# An antibody Fv against a BspA family leucine-rich repeat protein

A loop tyrosine, flanked by a phenylalanine and an aspartate, is the landmark of this site on a BspA family leucine-rich repeat surface protein from Olsenella sp. AM30-3LB. The sequence used may be a single domain of the protein.

Target: HFDTSQVTDMRWMFRGCESLTSLDVSSFDTSEVTDMDYMFYDCRSLTLLDVSHFDTSKVTSMRNMFYDCSSLNKITFGDKFVIN

Starting Fv: VH: EVQLVESGGGLVQPGGSLRLSCAASGFTIKYRTIHWVRQAPGKGLEWVGWIWPVVGLTDYADSVKGRFTISADTSKNTAYLQMNSLRAEDTAVYYCARLDSGRLYWGQGTLVTVSS VL: DIQMTQSPSSLSASVGDRVTITCRASQDIDDDLAWYQQKPGKAPKLLIYSADSLQSGVPSRFSGSGSGTDFTLTISSLQPEDFATYYCQQNFDPPLTFGQGTKVEIK

Structure prediction before any mutation:
Amino acid sequence: HFDTSQVTDMRWMFRGCESLTSLDVSSFDTSEVTDMDYMFYDCRSLTLLDVSHFDTSKVTSMRNMFYDCSSLNKITFGDKFVIN
Amino acid sequence: EVQLVESGGGLVQPGGSLRLSCAASGFTIKYRTIHWVRQAPGKGLEWVGWIWPVVGLTDYADSVKGRFTISADTSKNTAYLQMNSLRAEDTAVYYCARLDSGRLYWGQGTLVTVSS
Amino acid sequence: DIQMTQSPSSLSASVGDRVTITCRASQDIDDDLAWYQQKPGKAPKLLIYSADSLQSGVPSRFSGSGSGTDFTLTISSLQPEDFATYYCQQNFDPPLTFGQGTKVEIK
Repeated sequence: HFDTSQVTDMRWMFRGCESLTSLDVSSFDTSEVTDMDYMFYDCRSLTLLDVSHFDTSKVTSMRNMFYDCSSLNKITFGDKFVIN
Repeated sequence: EVQLVESGGGLVQPGGSLRLSCAASGFTIKYRTIHWVRQAPGKGLEWVGWIWPVVGLTDYADSVKGRFTISADTSKNTAYLQMNSLRAEDTAVYYCARLDSGRLYWGQGTLVTVSS
Repeated sequence: DIQMTQSPSSLSASVGDRVTITCRASQDIDDDLAWYQQKPGKAPKLLIYSADSLQSGVPSRFSGSGSGTDFTLTISSLQPEDFATYYCQQNFDPPLTFGQGTKVEIK
């Protein structure tokens, strides 16, 4: 596990992972993240995504974050997931 | 069968408002990117904006920012384009389209005419 | 924004002719290019996706090629139902942008 507690930029992290059918981000600490642009862009095969632990209170940009997630049928948000 | 049906087009005076609907069947719009694209008579295709209905994420073309608002009602499986402060150059057939793995699947379009 | 330039803007051809339409992107878009056919009064119809993949139900006389910045749509033997306007569209990076269209007319 990488320590993400100091990470401020998660732009493009899973961009273009078109064949990925599952993804576990439960270890991510997003509390200092300011930019999530394109984070799940074109995750076309992903059916489920749990981001219930994401804190987006400092995130100022989510441009195209979930663009063309064409197989997604369930996403779980937590109470700290806000759109700024 | 997957279908999108636009409605709500018509004649409106400059400065007026109109709301278009994009009713979907054969799929659930909640998790899908829905685009609005317009085509002025005799002209090419111009992107207007999109919505991701889960949390209402949107983006707009510069030509319509501040005047148009895209929304969705997932309980009715319908997206909307609210057009305010309409101008003659907004005259077009308006299409909604579903994005599916890089492919656009289009509705039939609805005509909006902005004229005095 | 990624600009898409089609050539030619119009052409005249006879049934049976080989027709070639080109599309150039202002930056490298890999193979994220689609081609659409539009007839008057109708919505655009998808022909080609991912630059060279034929959409289901589209006749095999349609083909696409190219990658990066230069793309081509080819109709190997023009049929009467192919007289239409053709558009390219990039889906590499939003916003979606379209070529200005190529009108294919009967000679």

All structures and binding changes here come from computer modelling, not from measurement. Binder residues are marked HC (heavy chain) or LC (light chain) and numbered sequentially along each chain; unmarked residues are the target's. Each round is compared with the incumbent, the best design so far.

## Round 1: LC Pro94 to Phe, LC Leu96 to Arg

These CDR-L3 substitutions are predicted to destabilize the complex severely. LC Pro94 rests against Tyr41, Asn64 and the landmark Tyr67, which LC Leu96 only grazes. The variant has no reliable pose; losing proline's rigidity or adding a charge beside Tyr67 could be responsible.

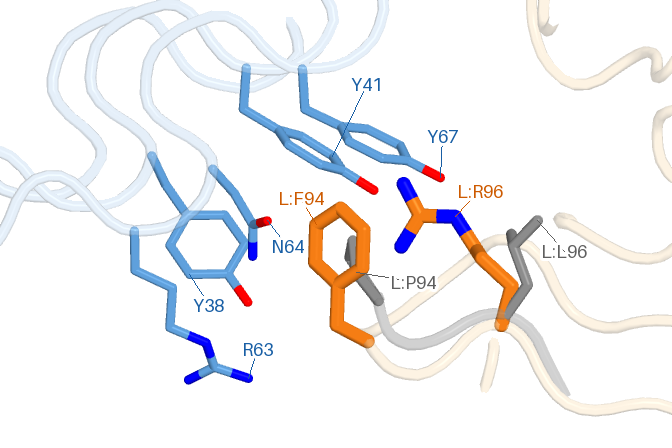
LC Pro94 to Phe and LC Leu96 to Arg are overlaid on the earlier pose near Tyr41, Asn64 and Tyr67, with old side chains gray, new ones orange and target residues blue. Dashes in these pictures mark polar contacts in a single prediction; the description keeps to bonds found in a majority of the models.

## Round 2: HC Val55 to Phe, LC Asp31 to Gly

With these changes in CDR-H2 and CDR-L1, the Fv is predicted to bind far worse. HC Val55 meets hydrophobic Phe77 and Ile83, while LC Asp31 has no consistent contact. The variant cannot be placed with confidence, so the cause remains open.

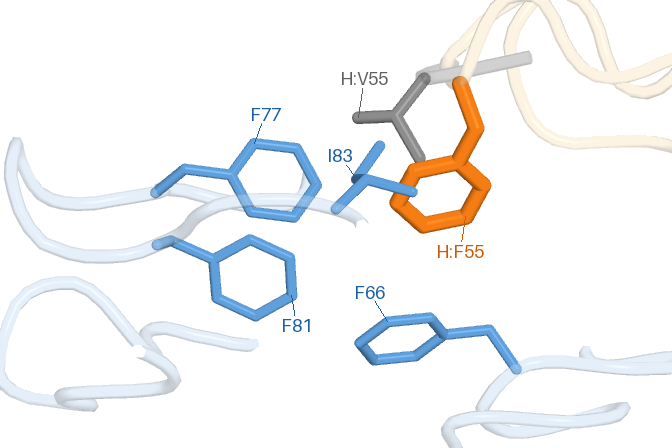
HC Val55 to Phe is shown with Phe66, Phe77, Phe81 and Ile83.

## Round 3: HC Leu57 to Val, LC Asn91 to Ser

Shortening these CDR-H2 and CDR-L3 side chains is predicted to destabilize the complex greatly. HC Leu57 lies against Ile83, and LC Asn91 brushes Tyr41. No dependable pose emerges, and such modest contacts do not explain the size of the loss.

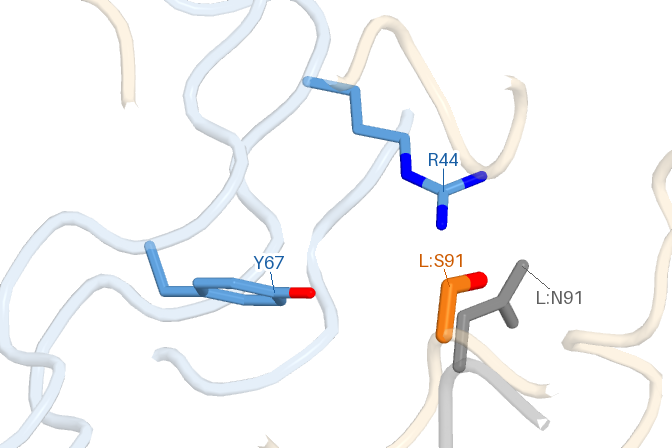
LC Asn91 to Ser is shown with Arg44 and Tyr67.

## Round 4: HC Leu99 to Phe, LC Asp93 to Arg

This CDR-H3 and CDR-L3 pair is predicted to bind much worse, with an uncertain pose. HC Leu99 covers Tyr67 and Asp68, while LC Asp93 forms a salt bridge with Arg15 and a hydrogen bond with Tyr38. Reversing that charge plausibly repels Arg15, though the larger HC Phe99 may contribute.

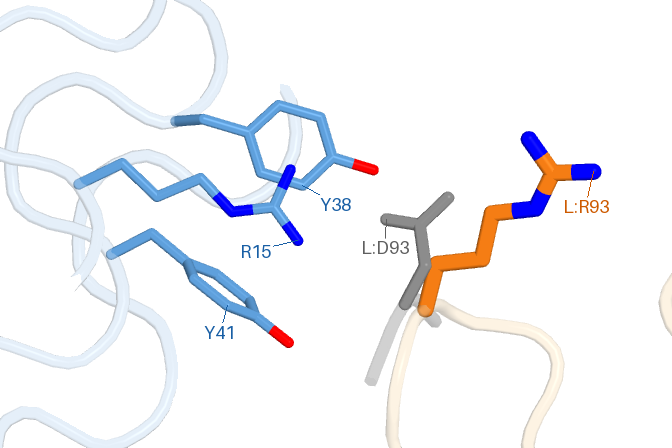
LC Asp93 to Arg is overlaid on the earlier pose beside Arg15, Tyr38 and Tyr41.

## Round 5: HC Asp100 to Glu, LC Asn91 to Phe

Enlarging these CDR-H3 and CDR-L3 residues is predicted to destabilize the complex sharply. HC Asp100 only skims Asp68 and Ser70, as LC Asn91 does Tyr41. Light contact need not mean spare room, but without a trustworthy pose, crowding is only a guess.

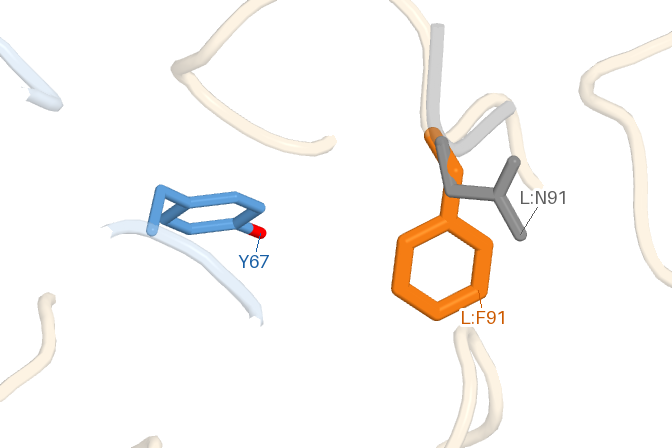
LC Asn91 to Phe is overlaid on the earlier pose next to Tyr67.

## Round 6: HC Tyr31 to Ala, HC Gly102 to Trp

The Fv with these CDR-H1 and CDR-H3 substitutions is predicted to bind far worse and has no well-defined pose. HC Tyr31 spans Leu72 through Ile75 and hydrogen-bonds to the Asn73 backbone, all hard for alanine to match. The HC Gly102 backbone bonds to Asp68, an approach tryptophan could obstruct. The starting design remains the incumbent.

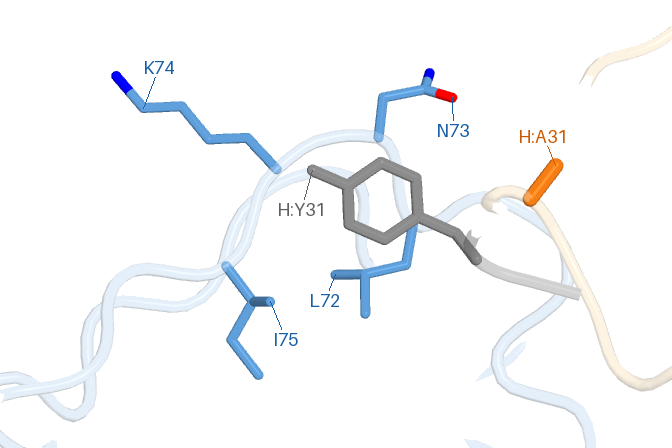
HC Tyr31 to Ala is overlaid on the earlier pose along Leu72, Asn73, Lys74 and Ile75.

## Round 7: HC Val55 to Ile, HC Ser101 to Trp

Together, these CDR-H2 and CDR-H3 changes are predicted to stabilize the complex. HC Ile55 keeps Phe77 and Ile83 and also reaches Phe81, although HC Leu57 leaves Ile83. HC Trp101 gives up a backbone hydrogen bond to Arg44 but still leans on it and retains the bonds to Asp68 and Ser70. Fuller hydrophobic burial and an aromatic ring against arginine may each help. Both are carried forward.

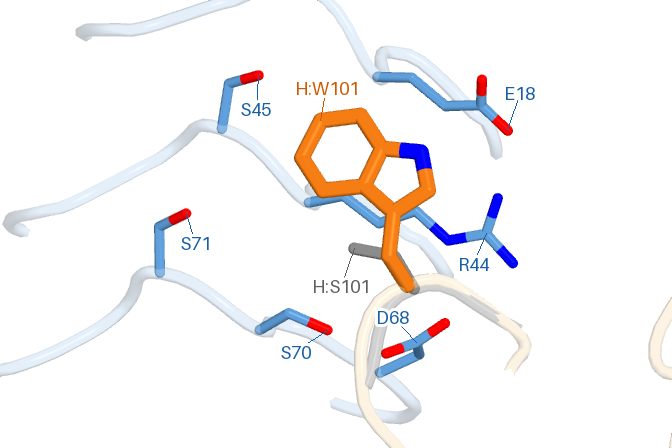
HC Ser101 to Trp is shown with Arg44, Asp68 and Ser70.

## Round 8: HC Thr33 to Asn, HC Trp52 to Phe

Changing these CDR-H1 and CDR-H2 residues gives a design predicted to bind better. HC Asn33 keeps threonine's contacts with Tyr67 and the Asp68 backbone and adds a hydrogen bond to the Phe66 backbone, a natural role for an amide. The smaller HC Phe52 releases Leu72 but holds Phe66 and Ile75.

Nearby, HC Ile55 gains Phe66, HC Leu57 gains Met62 and HC Trp50 bonds to Asn64, while HC His35 loses its bond to Tyr67. The benefit may be shared across this repacking, and the variant becomes the incumbent.

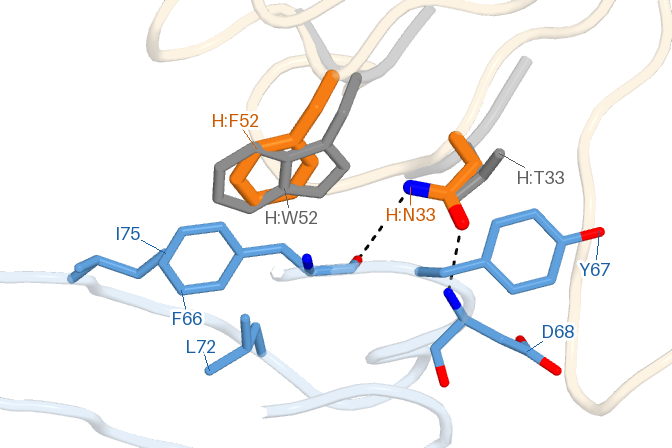
HC Thr33 to Asn and HC Trp52 to Phe are shown with Phe66, Tyr67, Asp68, Leu72 and Ile75.

## Round 9: HC Phe52 to Trp, HC Trp101 to Phe

Exchanging these aromatics is predicted to destabilize the complex. HC Trp52 regains Leu72, and HC Phe101 keeps tryptophan's contacts while also resting on Ser70. However, HC Tyr31 loses Ile75, and both HC Asn33 and HC Ile55 lose Phe66. The larger ring at HC position 52 may displace its neighbours, though its effect is not isolated.

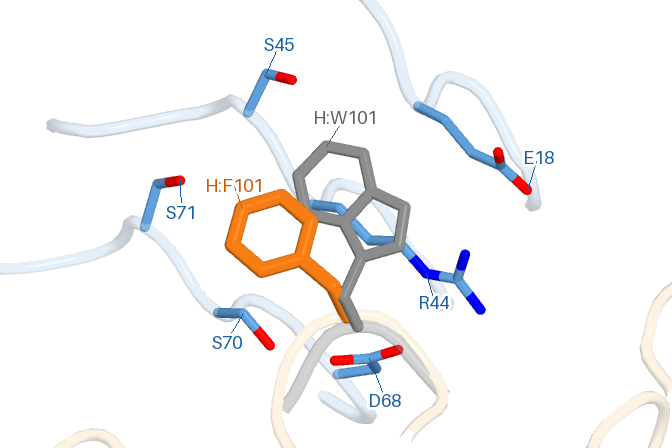
HC Trp101 to Phe is shown with Arg44, Asp68 and Ser70.

## Round 10: HC Arg32 to Ile, HC Asn33 to Leu

Making this stretch of CDR-H1 hydrophobic yields an Fv predicted to bind much worse. HC Ile32 touches Ser70 but lacks arginine's hydrogen bonds to the Ser70 and Leu72 backbone. HC Leu33 stays on Tyr67 but lacks the bonds to the Phe66 and Asp68 backbone. This target loop appears to need polar partners.

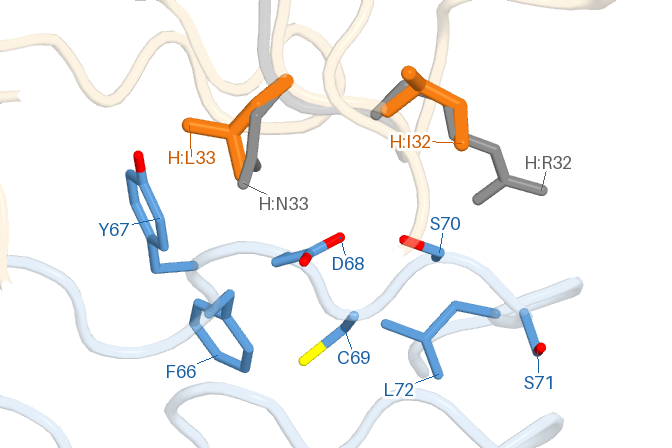
HC Arg32 to Ile and HC Asn33 to Leu are shown along the loop from Phe66 to Leu72.

## Round 11: HC Leu57 to Gly, HC Leu99 to Ile

This pair is predicted to destabilize the complex. Glycine removes the CDR-H2 contact with Met62, while HC Ile99 covers Tyr67 and Asp68 as leucine does. HC His35 regains its bond to Tyr67, but HC Ile55 loses Phe81 and the bonds to Phe66 and Asn64 disappear, suggesting a looser fit.

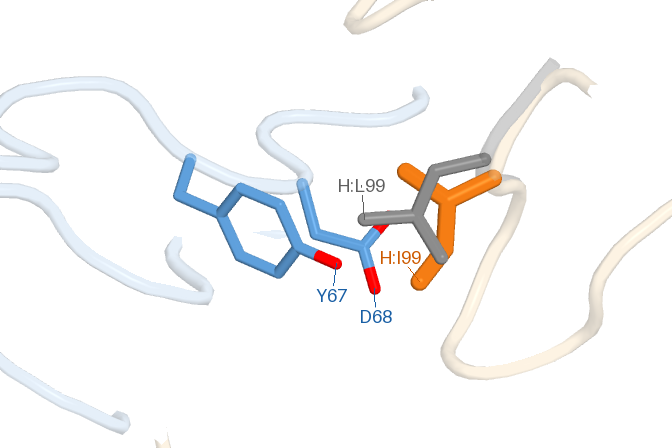
HC Leu99 to Ile is shown with Tyr67 and Asp68.

## Round 12: HC Tyr31 to Gly, LC Leu96 to Tyr

The resulting design is predicted to bind far worse. HC Gly31 abandons the Leu72 to Ile75 stretch and merely grazes Cys69. LC Tyr96 now presses on Tyr67, but LC Pro94 loses Tyr41 and Tyr67, and HC Phe52 loses Ile75. The added ring apparently cannot offset the missing one, and may itself crowd CDR-L3.

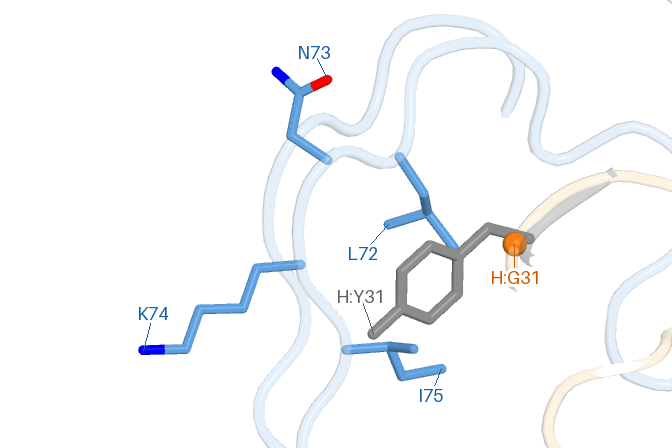
HC Tyr31 to Gly is shown with Leu72, Asn73, Lys74 and Ile75.

## Round 13: HC His35 to Gly, HC Ile55 to Leu

These CDR-H1 and CDR-H2 substitutions are predicted to stabilize the complex. Glycine gives up histidine's contact with Tyr67, while HC Leu55 meets Phe66, Phe77, Phe81 and Ile83 just as isoleucine does. HC Leu57 recovers Ile83, HC Asp59 takes over Asn64 from HC Trp50, and HC Asn33 loses its Phe66 bond. The direct contacts do not explain the gain; freed space may let neighbours settle. Both changes enter the incumbent.

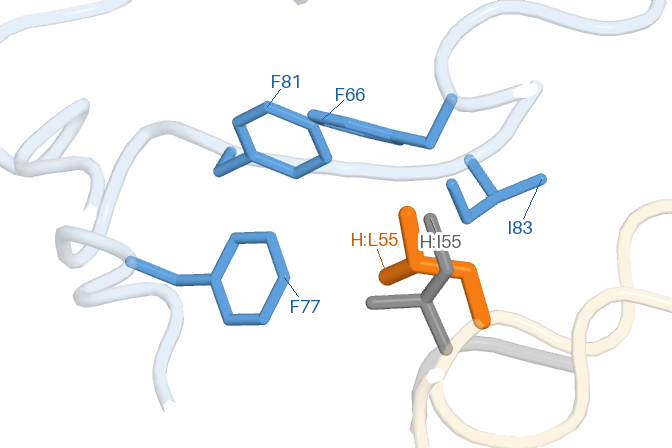
HC Ile55 to Leu is shown with Phe66, Phe77, Phe81 and Ile83.

## Round 14: HC Leu55 to Val, HC Trp101 to Ser

With both starting residues restored, the Fv is predicted to bind worse. HC Val55 reaches only Phe77. HC Ser101 adds hydrogen bonds to Arg44 and Ser70, yet these seem not to repay the lost hydrophobic surface. As in round 7, the two positions change together, so their shares are unknown.

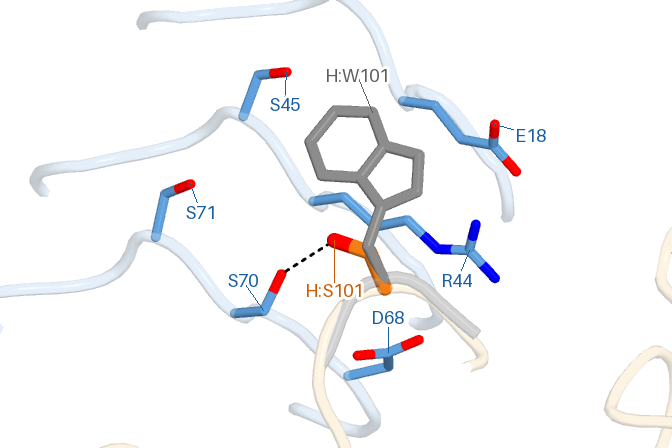
HC Trp101 to Ser is shown with Arg44, Asp68 and Ser70.

## Round 15: HC Tyr31 to Gln, HC Asp59 to Gln

Introducing these glutamines is predicted to destabilize the complex heavily. The Fv adopts a different pose, with HC Gln31 against Asp3, Thr4, Gln6 and Val7 instead of Leu72 to Ile75. Neutral HC Gln59 loses aspartate's salt bridge to Arg63 and hydrogen bond to Asn64. Either residue may help hold the original orientation.

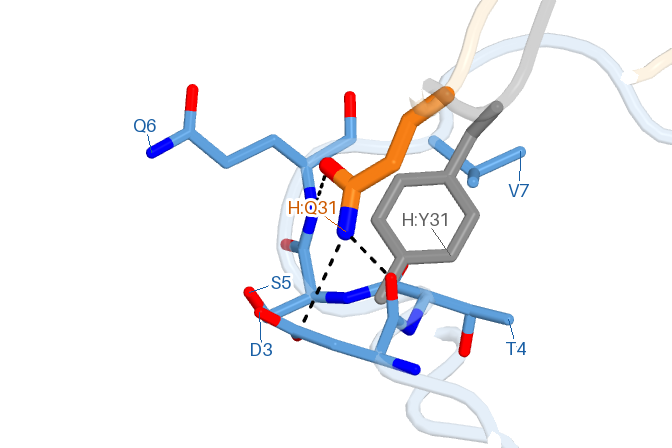
HC Tyr31 to Gln is shown near Asp3 to Val7, with the old binder overlaid on the new pose.

## Round 16: HC Asn33 to Asp, HC Leu99 to Ile

The variant carrying this pair is predicted to bind worse. HC Asp33 stays on Tyr67 but loses the Asp68 backbone bond, plausibly because a carboxylate cannot donate one and sits poorly near another acid. HC Ile99 again keeps leucine's contacts, while HC Asp59 lets go of Asn64.

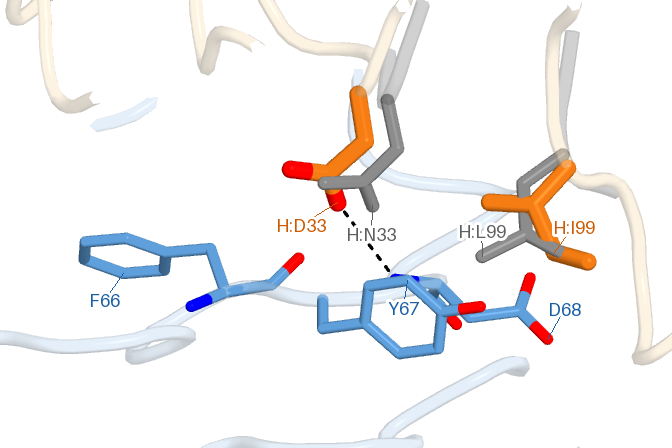
HC Asn33 to Asp and HC Leu99 to Ile are shown with Phe66, Tyr67 and Asp68.

## Round 17: HC Leu55 to Phe, LC Leu96 to Phe

Adding these rings is predicted to destabilize the complex. HC Phe55 keeps leucine's partners and adds Ile75, so phenylalanine can be accommodated here despite round 2. LC Phe96 settles against Tyr67, but LC Asn91 loses its hydrogen bond to that tyrosine. Extra bulk may be disturbing existing interactions.

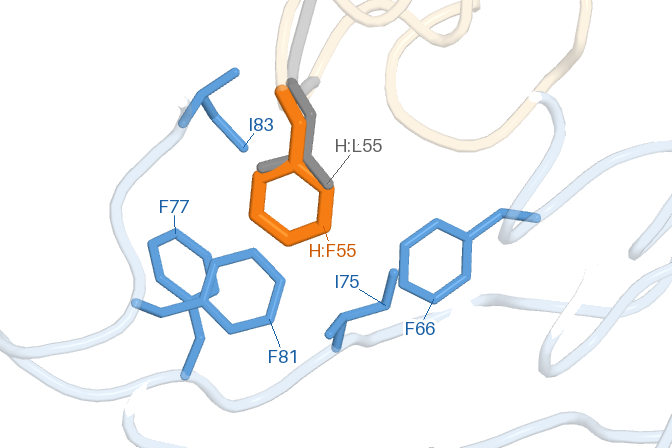
HC Leu55 to Phe is shown with Phe66, Ile75, Phe77, Phe81 and Ile83.

## The final design

The best design comes from round 13 and is predicted to bind far better than the start, with a confidently modelled interface. It carries HC Thr33 to Asn, HC His35 to Gly, HC Trp52 to Phe, HC Val55 to Leu and HC Ser101 to Trp.

Final Fv: VH: EVQLVESGGGLVQPGGSLRLSCAASGFTIKYRNIGWVRQAPGKGLEWVGWIFPVLGLTDYADSVKGRFTISADTSKNTAYLQMNSLRAEDTAVYYCARLDWGRLYWGQGTLVTVSS VL: DIQMTQSPSSLSASVGDRVTITCRASQDIDDDLAWYQQKPGKAPKLLIYSADSLQSGVPSRFSGSGSGTDFTLTISSLQPEDFATYYCQQNFDPPLTFGQGTKVEIK

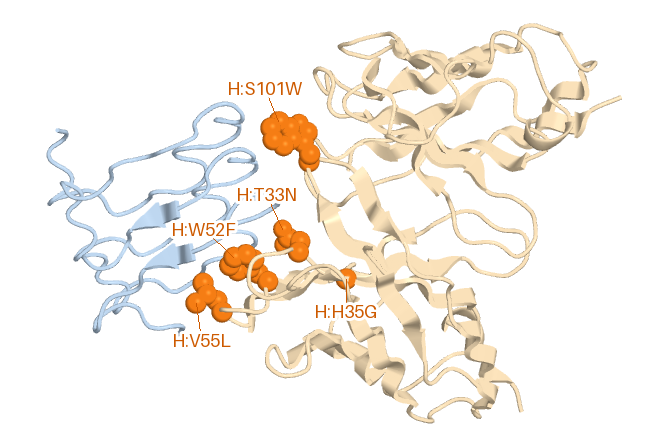
The final complex shows the target in pale blue, the binder in pale orange and side chains that differ from the start as orange spheres.

## What the predictions favor

Paired substitutions make single-position preferences tentative. The predictions favor surrounding Tyr67 with HC Asn33, HC Trp50, HC Leu99 and LC Asn91, while keeping hydrogen-bond donors at HC positions 32 and 33 for the backbone of Asp68, Ser70 and Leu72.

On the hydrophobic side, they favor HC Tyr31 along Leu72 to Ile75, HC Phe52 against Phe66 and Ile75, and a medium aliphatic such as HC Leu55 among Phe66, Phe77, Phe81 and Ile83, supported by HC Leu57. The target's arginines suit LC Asp93 at Arg15, HC Asp59 at Arg63 and the aromatic HC Trp101 at Arg44.

The changes to avoid are those recurring in poorer predictions: replacing HC Tyr31 or HC Leu99, shortening HC Leu57, enlarging LC Leu96, and removing the donors or acids that match the target's backbone and arginines.